# An antibody Fv against an Erwinia adhesin

The target was an adhesin from Erwinia, possibly a single domain of the protein.

Target sequence: MIRKIVAFALMATTLSPALAALQCGPFKLEPRQDGTIFVNGIKPEKQTMTYSGKKGDSKNVAYHLLVKNSKAPGMLSLDHIYHNGTATLKAEIVRTSSSQIKLTGYYDCEKVD

Starting Fv: VH: EVQLQQSGPVLVKPGASVKISCKASGYTSLIYTIHWVRQSNGKSLEWIGRIFIAEGYTSYKHNFKDKASLTVDKSSSTAYMELHSLTSEDSAVYYCARLEGQYWGQGTTLTVSS VL: QAVVTQESALTTSPGETVTLTCRSSTGGVFLILSYNWVQEKPDHLFTGLIAGDASRVPGVPARFSGSLIGDKAALTITGAQTEDEAIYFCALQDNFQYVFGGGTKLTVL

Folding the sequences together gives this model.
Amino acid sequence: MIRKIVAFALMATTLSPALAALQCGPFKLEPRQDGTIFVNGIKPEKQTMTYSGKKGDSKNVAYHLLVKNSKAPGMLSLDHIYHNGTATLKAEIVRTSSSQIKLTGYYDCEKVD
Amino acid sequence: EVQLQQSGPVLVKPGASVKISCKASGYTSLIYTIHWVRQSNGKSLEWIGRIFIAEGYTSYKHNFKDKASLTVDKSSSTAYMELHSLTSEDSAVYYCARLEGQYWGQGTTLTVSS
Amino acid sequence: QAVVTQESALTTSPGETVTLTCRSSTGGVFLILSYNWVQEKPDHLFTGLIAGDASRVPGVPARFSGSLIGDKAALTITGAQTEDEAIYFCALQDNFQYVFGGGTKLTVL
């Protein structure tokens, strides 16, 4: 009885376009090996990425993240822009009614050493 | 680890321009900003502006837009602030800083005196 | 433009716990606000204490801690030392800019 030994090469996922851990004001953005960007240790409910320049240009990307707020009930909407080594974050508290005040913050990002 | 080393003190006459340097060392990435701040004699700190080290992208507090020009030499990891049309009100200690990591340069004293 | 307000002066004694506060005129949206704390010692020596996420800057003594209390940012010194006599500034980060408070002179007697 011949049993085939299948060697599974673990395919290391290639680098996410924004792999560096970044501090953006009160938010720490930590990419995982699968490309998921944790925000202050919380996995986002939704994460999308678009190229802000040419398709496939990993130096010019925009992430949109929807993540639970760690400090209050509700959600945060995050726009994380990476442009040729400049990185910024826009954070907005998601409104549940049109009568709520729009609450937005804007931060530069810096790689955590 | 991370250090910011500024150029030495400057004494100039009104109407002059000066260029202050800030050399960054001990960092492993170009993903950061250099902020510029001043403190006039016995006063609070004023934020002037910031520059992204990687692309030279700048922004300024509106009252410094015509006073300061920020540049960077990426190859030497050195940020520069040029101050224009100096008056005695511009006499202060000027700092560069990485405010996310809270690293401050030692300050550059600028004296504008006739 | 926001105005950042701090106590002008506080006095404490060695071993006591003291709390410095910092408030923005634009209101208490502390959920997304970022405050930094900086110490100024004689001869214009500036040292970062607390980063914008309220974490302690590496190398800063453990007696320094940052927090949010109500609509204010707070710097707490637990067990003040005589060498903590200094001026303490807070800075609000918003709209890619920083706004500094007027500073709190801490006297330790």

Binder residues carry the prefix H: or L: for the heavy or light chain, and target residues have none. Numbering is sequential along each chain and follows no antibody scheme.

The site spanned several strands and their adjoining loops. The heavy chain faced the charged residues D108, E110 and K111 and the turn around N84. The light chain covered G25, P26 and a largely hydrophobic surface including I93, L103 and Y107. All structures and binding effects here were model predictions, and experiments might show otherwise.

## The E110 loop and the G25–P26 turn

The first candidate was H:G101T/L:V29P/L:D53N. H:G101 had grazed E110, L:V29 had rested on L103, and L:D53 had lain against Q23 and P26. The variant was predicted to gain a great deal of affinity and became the parent sequence, the base for subsequent edits. H:T101 hydrogen-bonded to E110, while both edited light-chain positions kept only faint contact. Giving the carboxylate a hydroxyl partner plausibly helped, though no edit was isolated.

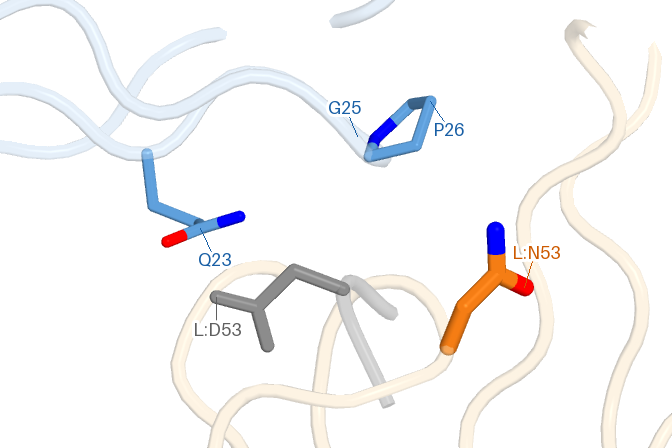
L:D53N beside Q23, G25 and P26, with the old side chain in gray, the new one in orange and target residues in blue. Only one of the repeated predictions is pictured each time, with dashes for its possible hydrogen bonds; only those that persist from model to model count as bonds in the text.

H:S29Q/L:G52S changed a serine that touched K111 and a glycine that skimmed Q23, G25 and P26. Its computed effect was to reduce binding sharply. H:Q29 still met K111, and L:S52 hydrogen-bonded to the G25 backbone, but packing was lost between L:S34 and P26 and between H:R98 and E110. A side chain at L:52 may have displaced the Fv slightly.

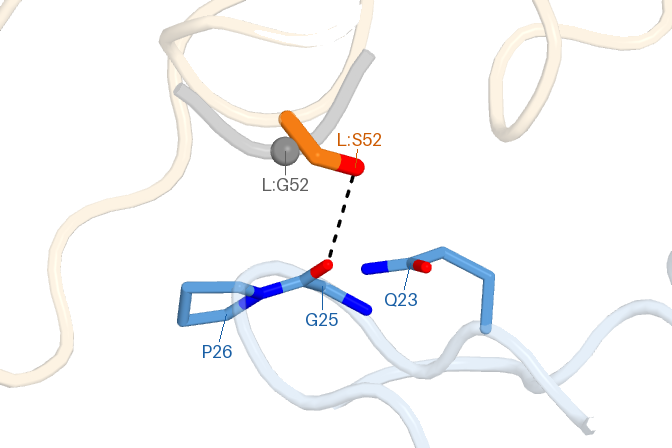
L:G52S with Q23, G25 and P26.

H:Y32K replaced a ring that lay against E110. Predicted affinity went down. The lysine formed a salt bridge with E110, but the backbone hydrogen bond from neighboring H:I31 to K111 disappeared, as did contacts with H83 and T86. The new charge pair apparently did not repay those losses.

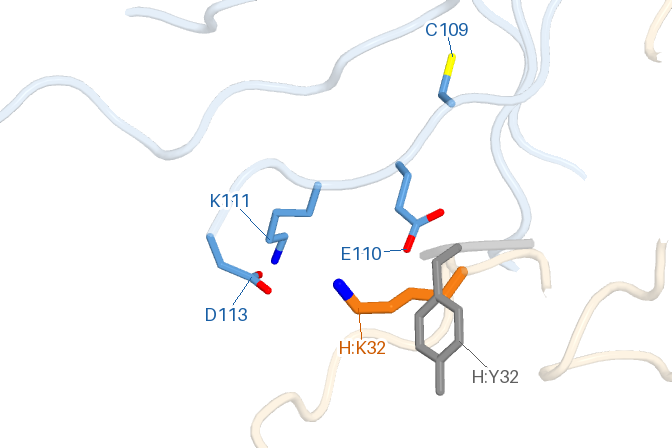
H:Y32K with C109, E110, K111 and D113.

H:E100Y/L:S34T altered a glutamate close to the like charges of D108 and E110, and a serine nestled against G25, P26 and Y107. The variant was predicted to bind far worse than the parent sequence. It could not be placed reliably on the target, so contacts offered no explanation.

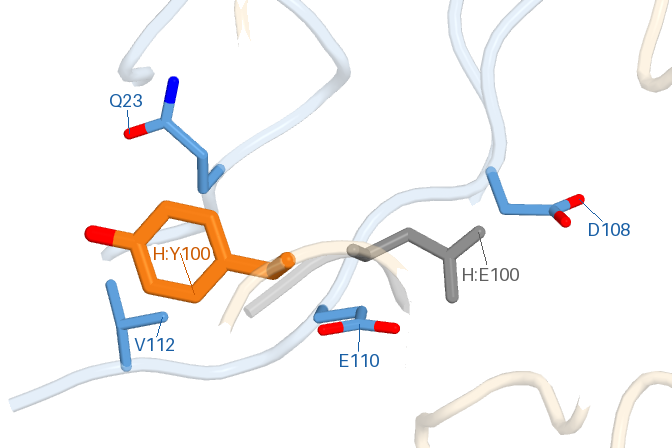
H:E100Y with Q23, D108, E110 and V112.

L:G52I changed only the glycine that skimmed Q23, G25 and P26. The modelled complex held together much less tightly than that of the parent sequence. The isoleucine pressed on G25, while H:R98 lost its packing against E110 and L:F30 left L103, just as in the serine-containing candidate. This suggested that added bulk here disturbed the fit of both chains.

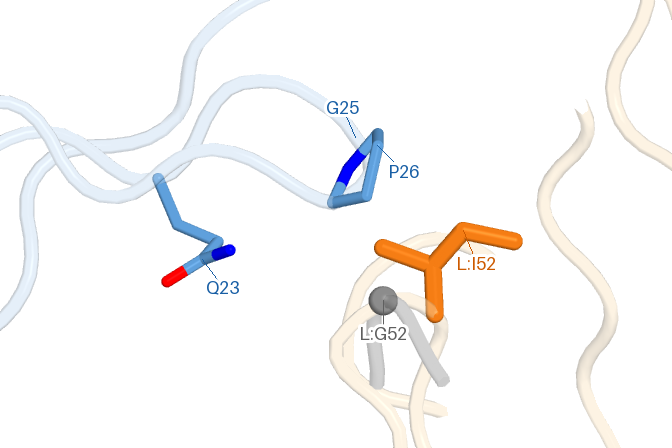
L:G52I with Q23, G25 and P26.

## The light chain over I93, L103 and Y107

In H:I31L/H:T33N/L:L31D, the old residues had respectively bonded to the K111 backbone, touched D108, and brushed N69, A72 and I93. The variant was expected to lose much of its affinity. H:N33 hydrogen-bonded to D108 and L:D31 to S70, but H:L31 lacked the backbone bond, and H:R50 and H:F52 lost their packing against D108. Polar groups must shed water to pair up, so the new bonds may have gained too little to cover the disruption.

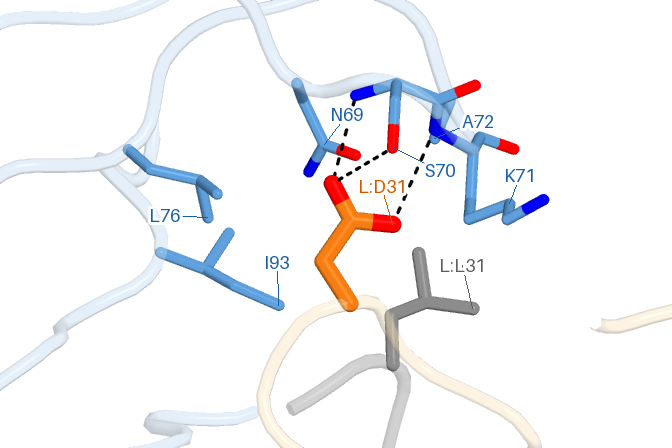
L:L31D with N69, S70, K71, A72, L76 and I93.

L:F30I/L:I32L edited a phenylalanine resting on L103 and an isoleucine that touched T104 and bonded to Y107 through its own backbone. The pair boosted predicted binding and joined the parent sequence. L:I30 made no lasting contact, whereas L:L32 kept the Y107 bond and fitted against A91, I93, L103 and T104. H:R98 also gained a bond to the K111 backbone. Leucine branches farther from the backbone than isoleucine and may have suited this hydrophobic patch better, although the two edits were not separated.

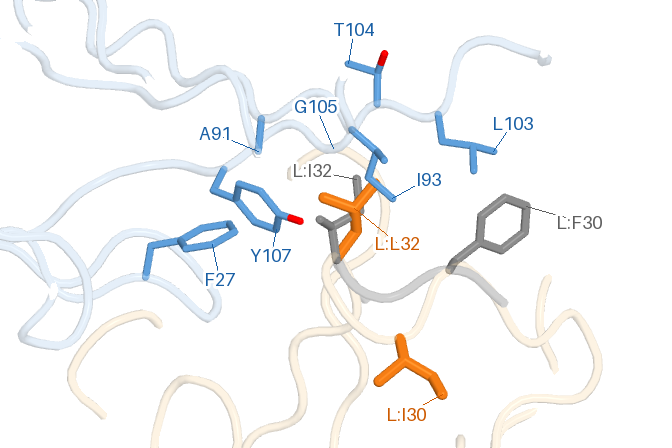
L:I32L and L:F30I with F27, A91, I93, L103, T104, G105 and Y107.

L:Q93W replaced a glutamine lying against Y107. Predicted affinity went up, and the edit was carried forward. The tryptophan kept that contact and added a hydrogen bond to the Y106 backbone, while L:F96 withdrew from Y107 and D108. An indole offers both a broad packing face and an NH donor, which probably suited this aromatic stretch of strand.

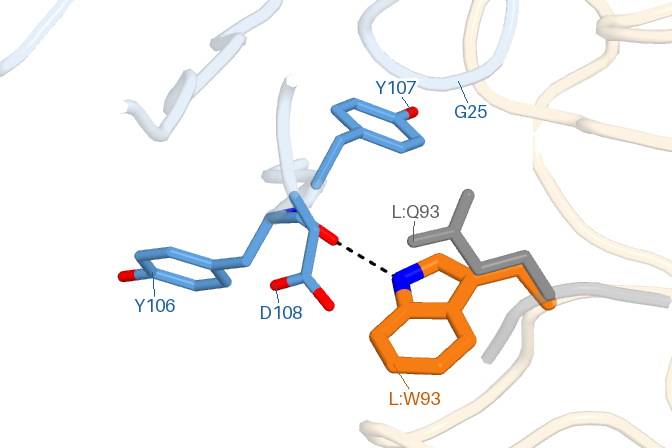
L:Q93W with G25, Y106, Y107 and D108.

## The D108–K111 stretch and neighboring strands

H:E100H exchanged the glutamate that sat against acidic D108 and E110. The variant was predicted to bind about as well as the parent sequence and was not retained. The histidine hydrogen-bonded to D108, and H:T33 gained bonds to E110, but H:R50 lost packing against D108 and H:E55 against T86. Any relief of charge repulsion seemed to be offset by these rearrangements.

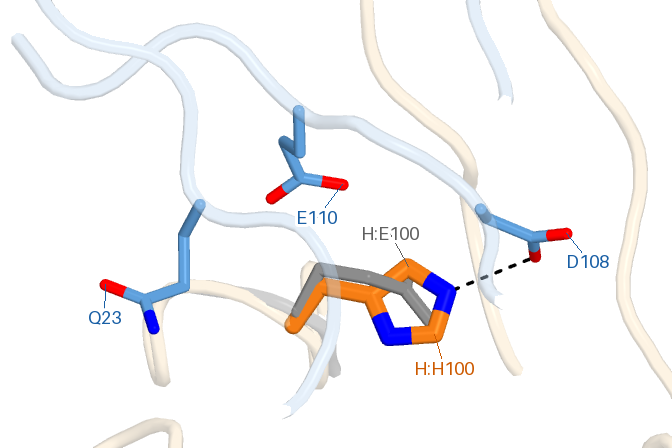
H:E100H with Q23, D108 and E110.

H:S29F/H:L99R/L:L32F changed the serine on K111, a leucine at the fringe of E110, and the leucine in the I93 patch. The computed complex was far weaker than that of the parent sequence. H:R99 formed a salt bridge with E110, and L:F32 extended to F27 and E92. However, H:F29 had no stable partner, and the bonds from H:I31 to K111 and H:E55 to T86 broke. The larger residues may have shifted the heavy chain, with no single edit clearly responsible.

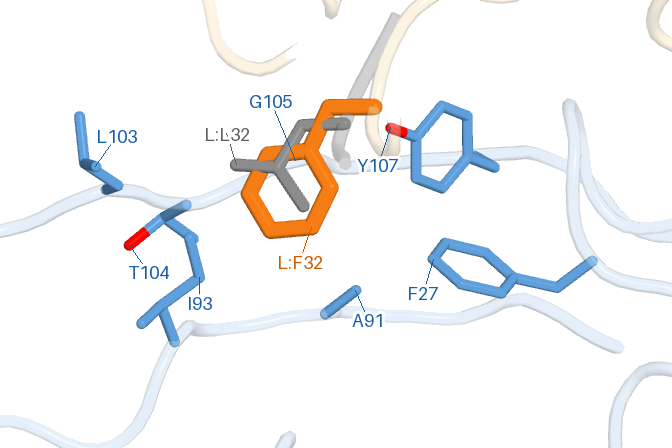
L:L32F with F27, A91, I93, L103, T104, G105 and Y107.

H:S29W/H:T33A replaced the same serine on K111 and a threonine in light contact with D108 and E110. The variant was predicted to suffer a large loss of affinity. No dependable binding geometry emerged. Crowding at H:29 would fit the glutamine and phenylalanine results too, but each of these candidates carried other edits.

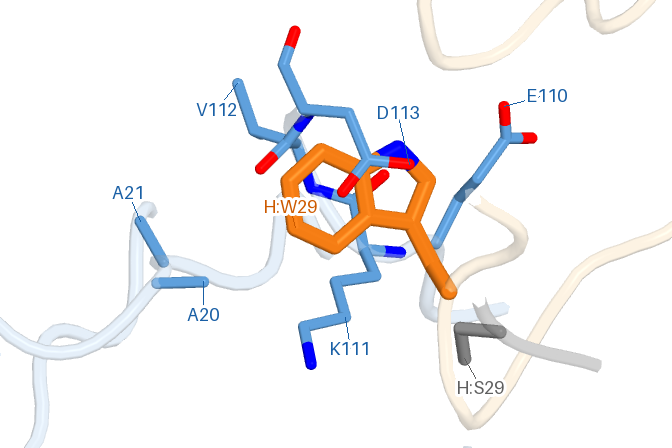
H:S29W, laid onto the parent sequence's pose, with A20, A21, E110, K111, V112 and D113.

## CDR-H2 and the H83–T88 segment

H:F52H/H:Y103K changed a ring spanning T86, T88 and D108, and a tyrosine just within reach of D113. The edits left predicted binding essentially as it was, and the parent sequence stayed. H:H52 gave up T88 but hydrogen-bonded to D108, while H:K103 made no persistent contact. Some packing was perhaps traded evenly for a polar bond.

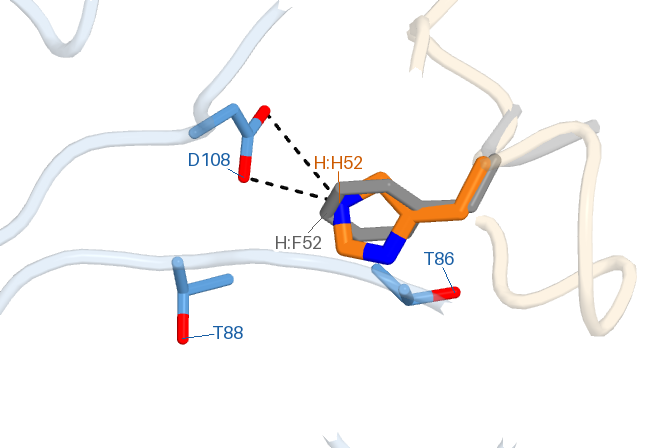
H:F52H with T86, T88 and D108.

H:E55Y/L:L33Y replaced a glutamate that touched N84 and hydrogen-bonded to H83 and T86, along with a leucine grazing P26. Predicted affinity fell. H:Y55 kept only the N84 contact, and L:Y33 remained peripheral. H:Y57 picked up bonds to H83 and N84, but these apparently could not replace the carboxylate's hold on the turn.

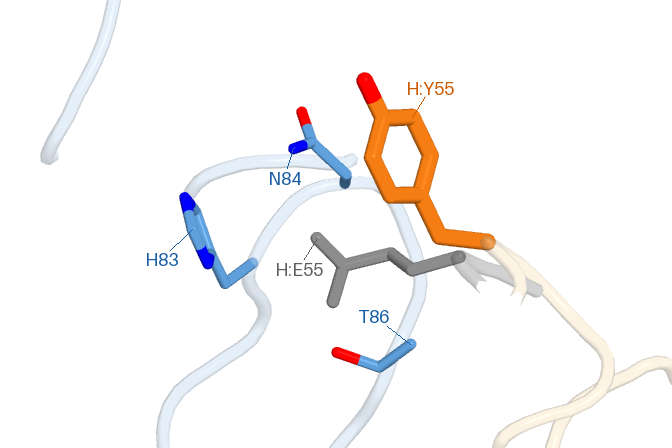
H:E55Y with H83, N84 and T86.

## Contacts around E110, Y107 and G25

H:Y32L/L:L32Y/L:G52A altered the tyrosine on E110, the leucine in the I93 patch and the glycine beside G25. The variant was predicted to bind much worse. Its position on the target was too uncertain to read contacts from, though the result agreed with earlier losses on replacing H:Y32 or enlarging L:L32 or L:G52.

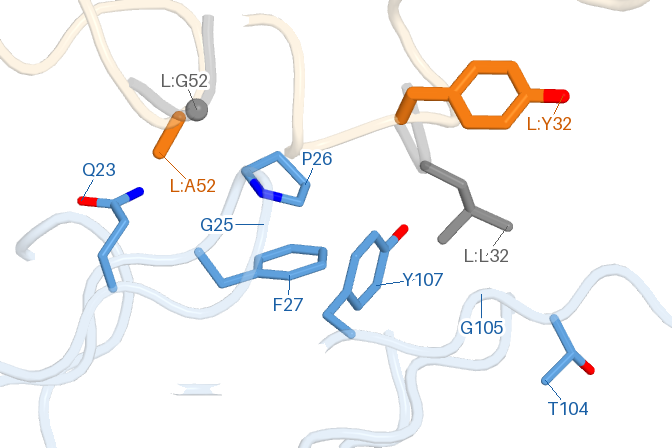
L:L32Y and L:G52A, laid onto the parent sequence's pose, with Q23, G25, P26, F27, T104, G105 and Y107.

In H:I31E/H:R98S/H:T101K, the old isoleucine and arginine had both bonded to the K111 backbone. The arginine had also formed a salt bridge with E110, and the threonine had hydrogen-bonded to E110 and touched V112. The complex was predicted to be far less tight than that of the parent sequence, and it had no trustworthy structure. Replacing so many of this loop's partners at once was a plausible cause.

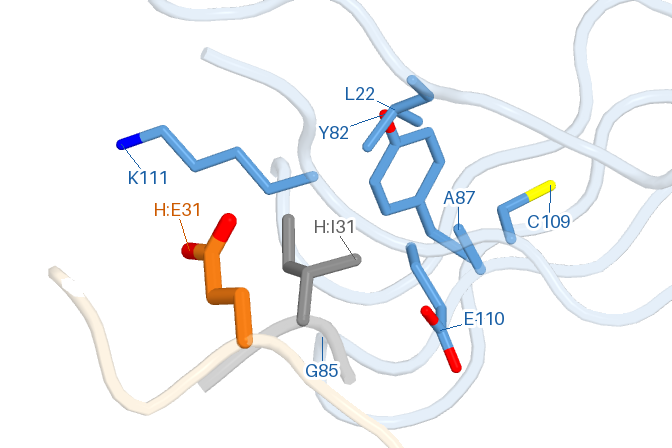
H:I31E with L22, Y82, G85, A87, C109, E110 and K111.

## The whole interface

The best design combined H:G101T/L:V29P/L:D53N with L:F30I/L:I32L and L:Q93W. It was predicted to bind far better than the starting Fv, and its interface was modelled with confidence.

Final Fv: VH: EVQLQQSGPVLVKPGASVKISCKASGYTSLIYTIHWVRQSNGKSLEWIGRIFIAEGYTSYKHNFKDKASLTVDKSSSTAYMELHSLTSEDSAVYYCARLETQYWGQGTTLTVSS VL: QAVVTQESALTTSPGETVTLTCRSSTGGPILLLSYNWVQEKPDHLFTGLIAGNASRVPGVPARFSGSLIGDKAALTITGAQTEDEAIYFCALWDNFQYVFGGGTKLTVL

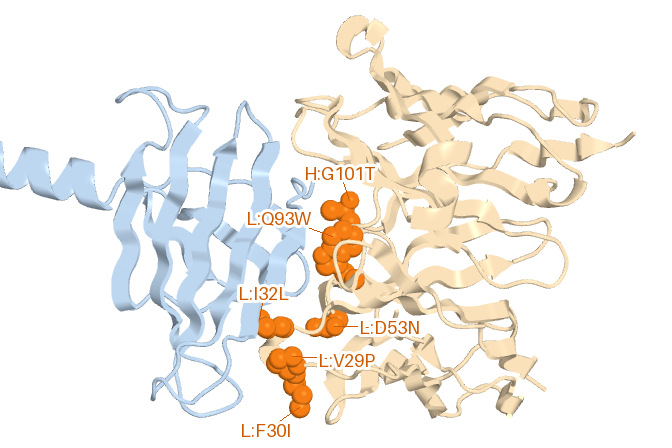
The final complex, with the target in pale blue, the binder in pale orange and side chains that differ from the start as orange spheres.

On the heavy chain, the predictions favored well-placed polar partners for the target's acids: H:R50 at D108, and H:R98 and H:T101 at E110, with the H:Y32 ring alongside. They also favored keeping the backbone bond from H:I31 to K111 and the H:E55 carboxylate at H83 and T86. Histidine was tolerated at H:52 and H:100 without a gain.

On the light chain, they favored leucine at L:32 for the hydrophobic patch, tryptophan at L:93 for Y106 and Y107, and glycine at L:52. The last two preferences were the clearest, since single edits supported them.

The predictions argued against bulk at L:52 and lysine at H:32. Less certainly, because the edits came in groups, they disfavored aromatics at L:32 and larger residues at H:29. New salt bridges or hydrogen bonds did not improve predicted binding when the H:I31 backbone bond was lost along the way.